# Shaping a Nanobody Against an ADF-H Domain

Our target was an ADF-H domain-containing protein from Cryptophyceae: MASGVGVADDCVSVFNDLKLKHSMKYIVYNMNDKMTEIQVMKTGGKEATYEEFLKELPENDCRYGVFDVEYTDPKTKASRNKIAFFIWCPDTAKVRTKMIFASSKDELKKRLVGIACEVQGSDAGDVALETVVDRLQQI

Our starting binder was a 115-residue nanobody: QVQLQESGGGLVQPGGSLRLSCAASGSDIRLYLMGWYRQPPGKQREWVATILNDGTLWYADSVKGRFAISRDNAKNTVYLQMNDLKPEDTAVYYCNAFRGLEDSWGQGTQVTVSS

In silico complex, binder last:
Amino acid sequence: MASGVGVADDCVSVFNDLKLKHSMKYIVYNMNDKMTEIQVMKTGGKEATYEEFLKELPENDCRYGVFDVEYTDPKTKASRNKIAFFIWCPDTAKVRTKMIFASSKDELKKRLVGIACEVQGSDAGDVALETVVDRLQQI
Amino acid sequence: QVQLQESGGGLVQPGGSLRLSCAASGSDIRLYLMGWYRQPPGKQREWVATILNDGTLWYADSVKGRFAISRDNAKNTVYLQMNDLKPEDTAVYYCNAFRGLEDSWGQGTQVTVSS
Repeated sequence: MASGVGVADDCVSVFNDLKLKHSMKYIVYNMNDKMTEIQVMKTGGKEATYEEFLKELPENDCRYGVFDVEYTDPKTKASRNKIAFFIWCPDTAKVRTKMIFASSKDELKKRLVGIACEVQGSDAGDVALETVVDRLQQI
Repeated sequence: QVQLQESGGGLVQPGGSLRLSCAASGSDIRLYLMGWYRQPPGKQREWVATILNDGTLWYADSVKGRFAISRDNAKNTVYLQMNDLKPEDTAVYYCNAFRGLEDSWGQGTQVTVSS
């Protein structure tokens, strides 16, 4: 059930390019100025790093994101990739903005088939790479 | 478009309780982020509590543990139970219904906490 917020068509098509073509490492989503539509804000190319992705998560505003995380499978010791979904809502973001992002999350996520885990972040510790990798290794 | 009418405000002593009601008409409250805001004397309106459309409850730090937001879908009504009231809770309390471009407000109900 959406808060009246739509999802722009390219949110899904750009995600499918990431998932199927491996053409980029991350996508950052925001909302339009009127908070009525989720849209692609930025993508990171094939060589983008996790640190570059984290720079796109502002201290005072909300974002959604996806990152194609590479990690070592603890059982097989093989390199693995899994897509993590992020909802970034820091404490200093406007409360209404945080509520709109929280209530709209499932509308976006349901269209992004293939997400392995969801990361909720309000500070750098929540989104640290080792934290995310630990989550992915447990599934 | 949803229309909102608050009730239940009044004068109460510190430590007392009040229950505010927000009766909605014209649309189902489950479609909205339903919330309470307040405007203390001489200050800007501030957020108090919201019930998200999936039922999740959010509270401002200043009221957490003392206030409880709830809804009755059959009566299309949202409530704010206010316990352990303090003088700083004195304000006009407004009900808000938010959905996309819809941002509807009631007329407000006065809550005064004074000895």

The site combined a helical stretch of the target, Val95 to Ser103, with its loop residues Met1 to Val5 and Lys34 to Thr36. Initially, the binder's Leu33, Trp47, Thr50, Leu52 and Trp58 surrounded target Met99, while its Tyr37, Asn96 and Asp103 made polar contacts with target Arg96.

Every structure and binding change here was computed, not measured. Numbering is sequential along each chain, rather than by an antibody scheme.

## 1. L33F/F98T

Predicted affinity was far lower with L33F/F98T. Binder Leu33 in CDR1 had rested against target Met99 and Ile100, and Phe98 in CDR3 against target Arg96 and Ile100. The variant had no reliable pose, perhaps because threonine covered too little of the helix.

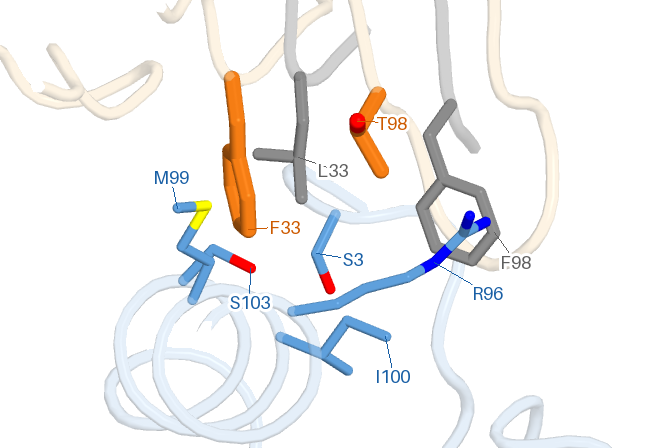
L33F/F98T near target Arg96, Met99 and Ile100, with old side chains gray, new ones orange and target residues blue. Throughout, dashed lines are the polar contacts of just the one model drawn; only those that persist from model to model count as bonds in the text.

## 2. N53H/W58Q

The calculation strongly disfavored N53H/W58Q. In CDR2, binder Asn53 had hydrogen-bonded to the backbone of target Ala2, while Trp58 lay across target Lys98, Met99 and Ala102. Losing that broad ring may explain why no clear binding mode emerged.

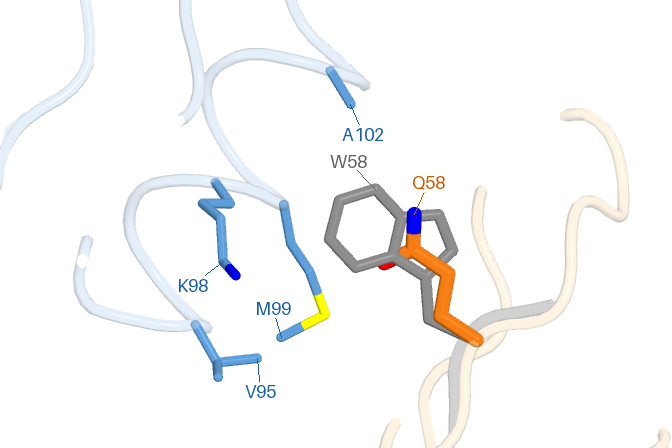
W58Q, overlaid on the earlier pose, beside target Lys98, Met99 and Ala102.

## 3. L52I/G100D

L52I/G100D ranked lower than the starting design. Binder Leu52 had contacted target Met99, and Gly100 in CDR3 had only grazed target Ser3, Gly4 and Thr36. Isoleucine's earlier branch or aspartate's charge might have fitted poorly, but the pose was too uncertain to tell.

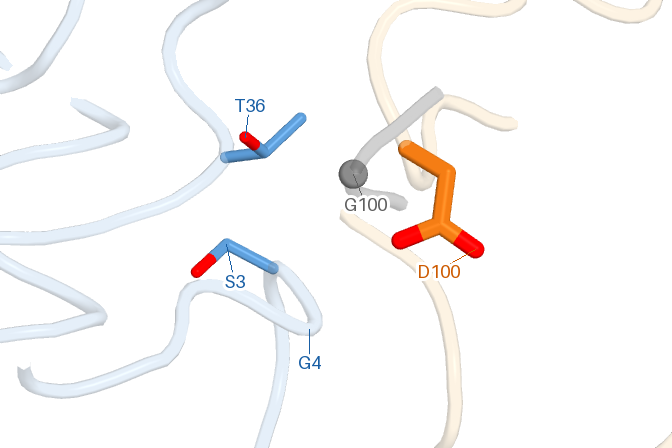
G100D beside target Ser3, Gly4 and Thr36.

## 4. L31F/R99K

L31F/R99K was predicted to be highly deleterious. Binder Leu31 in CDR1 had no consistent partner, and Arg99 in CDR3 merely brushed target Ser3 and Gly4. Such marginal contacts did not explain why the model could no longer place the nanobody.

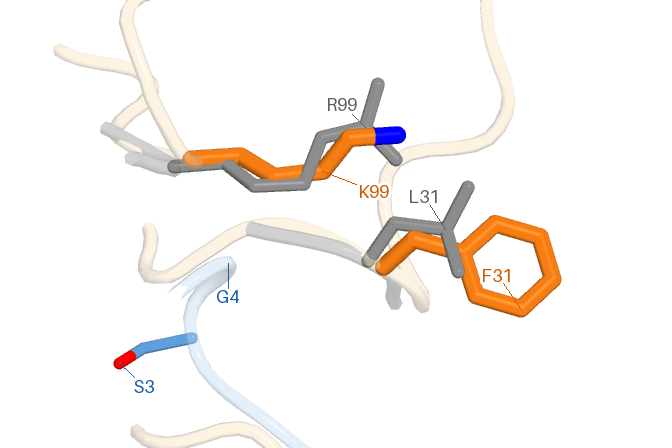
L31F/R99K, overlaid on the earlier pose, with target Ser3 and Gly4.

## 5. L31E/N53M

With L31E/N53M, predicted affinity was lower. Glutamate added charge at a binder position without steady contacts, and methionine could not reproduce Asn53's hydrogen bond to target Ala2. No dependable pose remained to show which mattered.

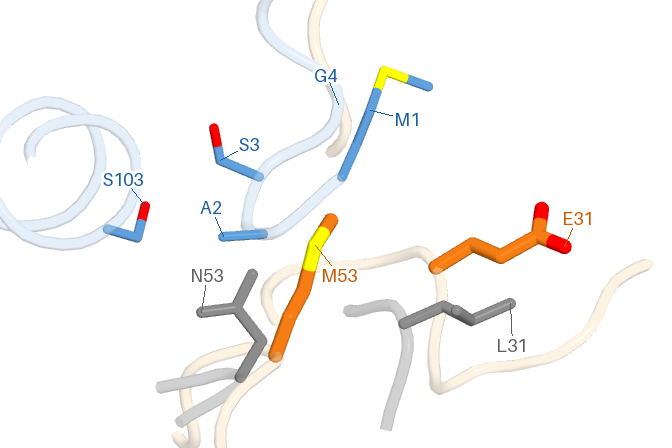
L31E/N53M with target Met1, Ala2, Ser3 and Gly4.

## 6. L33N/L52F

L33N/L52F ranked far lower. Both binder leucines had touched target Met99, and the swaps made one polar and the other bulkier. The docking became uncertain, plausibly because the nonpolar fit around that methionine was disturbed. The starting nanobody remained the best design so far.

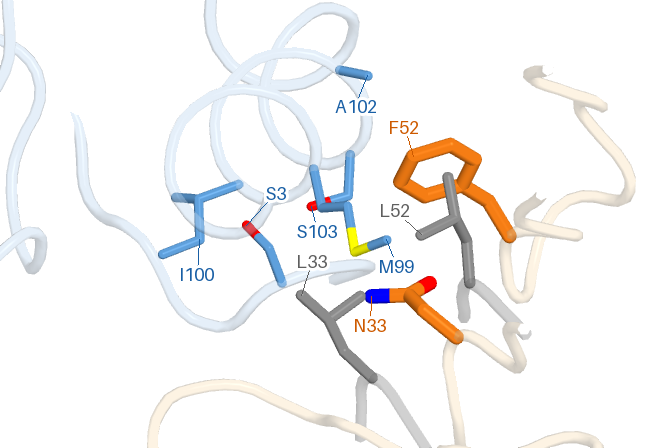
L33N/L52F near target Met99, Ile100 and Ser103.

## 7. R30Y/F98M

The calculation favored R30Y/F98M, and both swaps were carried forward. Binder Arg30 in CDR1 had skimmed target Met1, whereas Tyr30 found no steady partner. Flexible Met98 kept the phenylalanine's contact with target Arg96 but exchanged target Ile100 for Met99.

Elsewhere, the binder's Leu33 reached target Ser103, its Arg99 met target Gly4, and its Leu101 met target Met35, although its Asn96 lost the hydrogen bond to target Arg96. These adjustments may have helped, but neither swap could be credited alone.

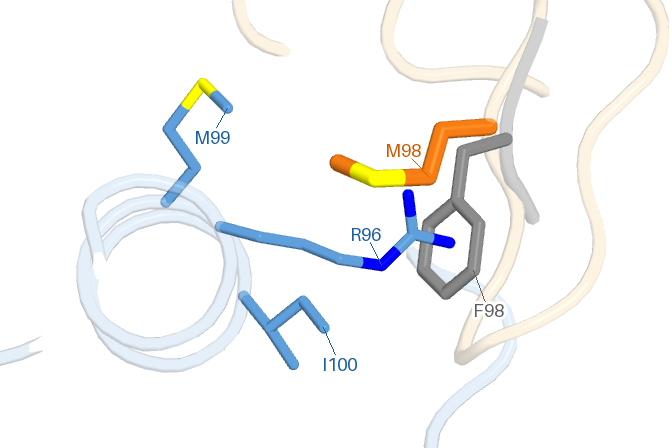
F98M beside target Arg96, Met99 and Ile100.

## 8. L33F/G100L

Predicted affinity was much lower when L33F/G100L was added. In the best design so far, binder Leu33 touched target Met99 and Ser103, and the backbone of binder Gly100 hydrogen-bonded to target Ser3 and Arg96. The variant lacked a convincing pose, so this particular arrangement may have had little room for both larger side chains.

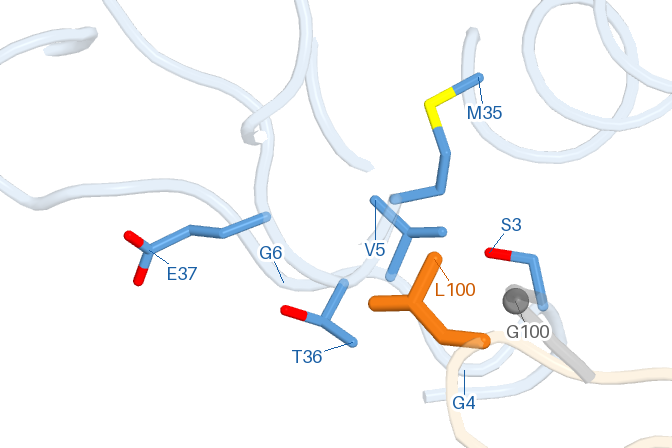
G100L, overlaid on the earlier pose, near target Ser3, Gly4, Val5 and Thr36.

## 9. L33Y/W58H

L33Y/W58H was heavily disfavored by the calculation. Tyrosine brought a ring and hydroxyl to the binder position facing target Met99 and Ser103. Histidine offered a smaller, more polar ring than Trp58 had laid over target Lys98, Met99 and Ala102. Poorer nonpolar cover was one possible reason the pose went unresolved.

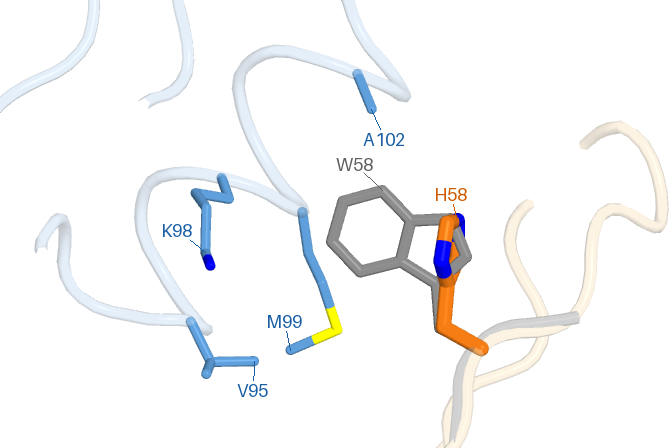
W58H, overlaid on the earlier pose, beside target Lys98, Met99 and Ala102.

## 10. L33F/N53V

L33F/N53V ranked well below the best design so far. Binder Asn53 had been touching target Ala2 and hydrogen-bonding to the backbone of target Ser103, which Leu33 also contacted. Removing that bond while enlarging its neighbor may have unsettled this corner, though there was no trustworthy pose to inspect.

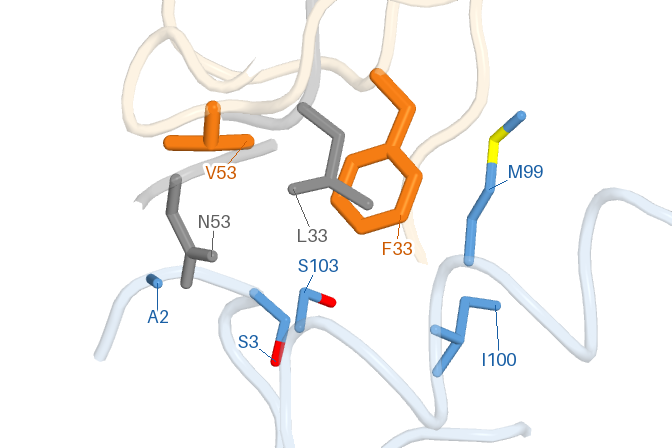
L33F/N53V near target Ala2, Met99 and Ser103.

## 11. L33F/M98F

Predicted affinity was higher with L33F/M98F, which became the best design so far. The pose shifted. Binder Phe33 kept the leucine's contacts with target Met99 and Ser103 and added Ser3 and Ile100, spanning loop and helix. The restored Phe98 again lay against target Arg96 and Ile100.

Binder Asn96 regained its hydrogen bond to target Arg96, and Leu101 moved from target Met35 to Thr36. Binder Trp47 left target Met99, and binder Arg99 left target Gly4. Phe33 had previously appeared with threonine or methionine at binder position 98, suggesting that it needed the second aromatic ring, although other swaps clouded that comparison.

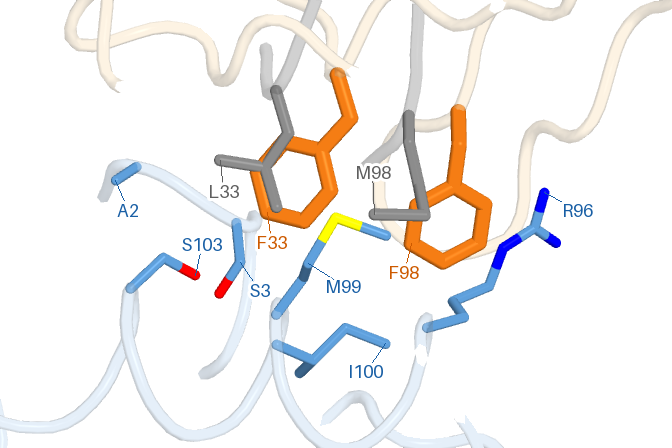
L33F/M98F with target Ser3, Arg96, Met99, Ile100 and Ser103.

## 12. N53D/W58N

N53D/W58N was predicted to be strongly deleterious, and no stable placement emerged. Aspartate could not donate binder Asn53's hydrogen bond to target Ala2. Asparagine was probably too small to replace binder Trp58 across target Val95, Lys98, Met99 and Ala102, echoing the earlier designs that lost this ring.

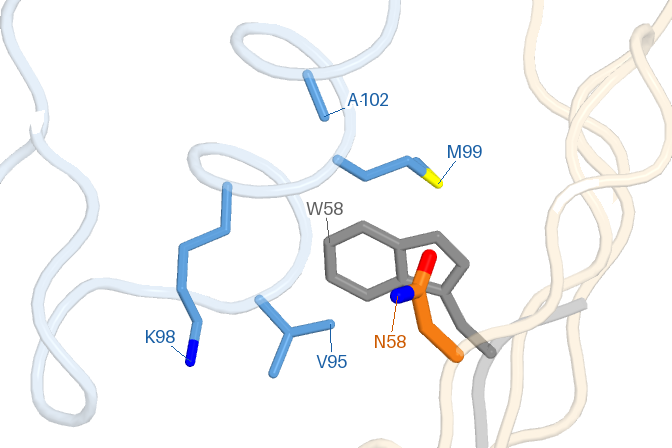
W58N beside target Val95, Lys98, Met99 and Ala102.

## 13. T50Y/N96T

T50Y/N96T ranked far lower. Binder Thr50 in CDR2 had touched target Met99; Tyr50 also reached target Val95 and Arg96, hydrogen-bonding to the latter. In CDR3, Thr96 preserved the asparagine's hydrogen bond to that arginine. The contacts did not explain the drop, a reminder that touching more of the target need not improve a prediction.

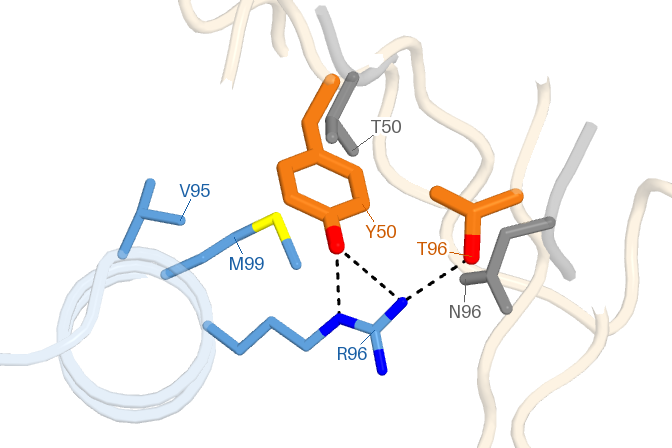
T50Y/N96T near target Val95, Arg96 and Met99.

## 14. N53M/F98S

The calculation weighed heavily against N53M/F98S, leaving the pose undetermined. Binder position 53 lost the amide that had bonded to target Ala2, and position 98 lost the ring covering target Arg96 and Ile100. Like threonine before it, serine was probably too small and polar for that surface.

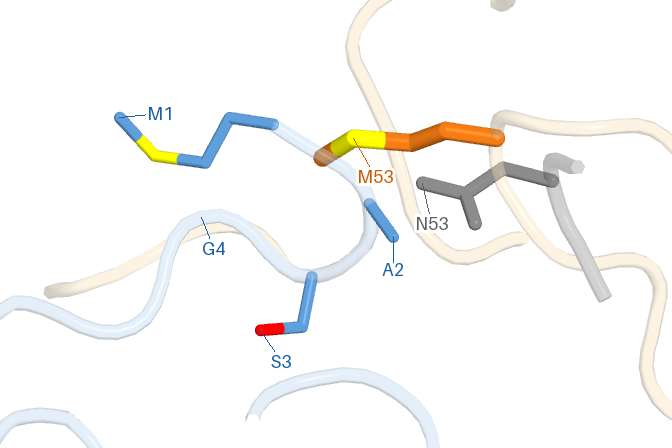
N53M beside target Met1, Ala2, Ser3 and Gly4.

## 15. N53V/G100L

N53V/G100L was predicted to be beneficial, and both swaps were kept. Binder Val53 replaced the hydrogen bond to target Ala2 with nonpolar contact. Where binder Gly100 had only brushed target Ser3, Leu100 nestled against target Gly4, Val5 and Thr36. Binder Trp47 and Phe98 picked up target Met99, while Phe33 let go of target Ile100.

Each swap had appeared in a disfavored design containing Met98. Here, the shifted pose may have accommodated them, or they may have needed each other.

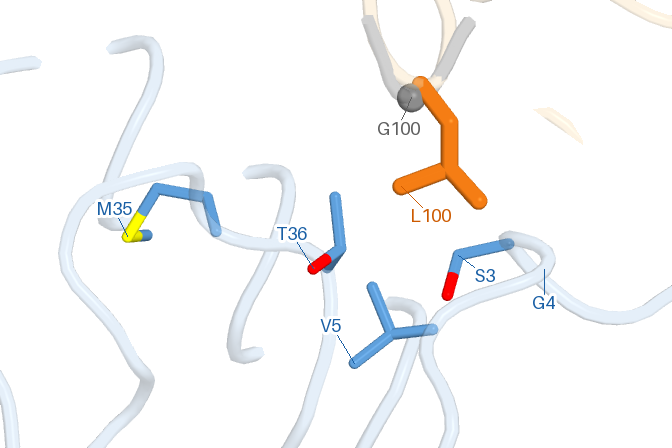
G100L beside target Gly4, Val5 and Thr36.

## What the target wants

That last design was the best overall, ranking far above the start with a confidently predicted interface. It carried R30Y/L33F/N53V/G100L: QVQLQESGGGLVQPGGSLRLSCAASGSDIYLYFMGWYRQPPGKQREWVATILVDGTLWYADSVKGRFAISRDNAKNTVYLQMNDLKPEDTAVYYCNAFRLLEDSWGQGTQVTVSS

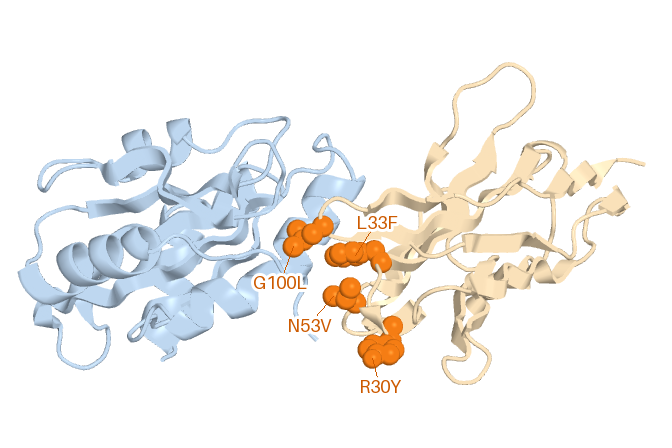
The final complex, with the target pale blue, the binder pale orange and side chains that differ from the start as orange spheres.

The predictions favor an aromatic surround for target Met99, supplied by binder Phe33, Trp47, Trp58 and Phe98, with small Thr50 alongside. They retain polar partners for target Arg96: a hydrogen bond from binder Asn96 and a salt bridge from binder Asp103. At the target's loops, they favor aliphatic side chains, with binder Val53 on Ala2, Leu100 on Gly4, Val5 and Thr36, and Leu101 on Lys34 and Thr36.

They argue against small polar residues at binder positions 33 and 98, smaller replacements for Trp58, tyrosine at 50 together with threonine at 96, and aspartate at 100. Designs that changed binder Leu31 or Leu52 also ranked lower. Since every swap came paired, these cautions are inferences. Above all, the predictions favor combinations: Phe33, Val53 and Leu100 ranked well only in designs that also had Phe98.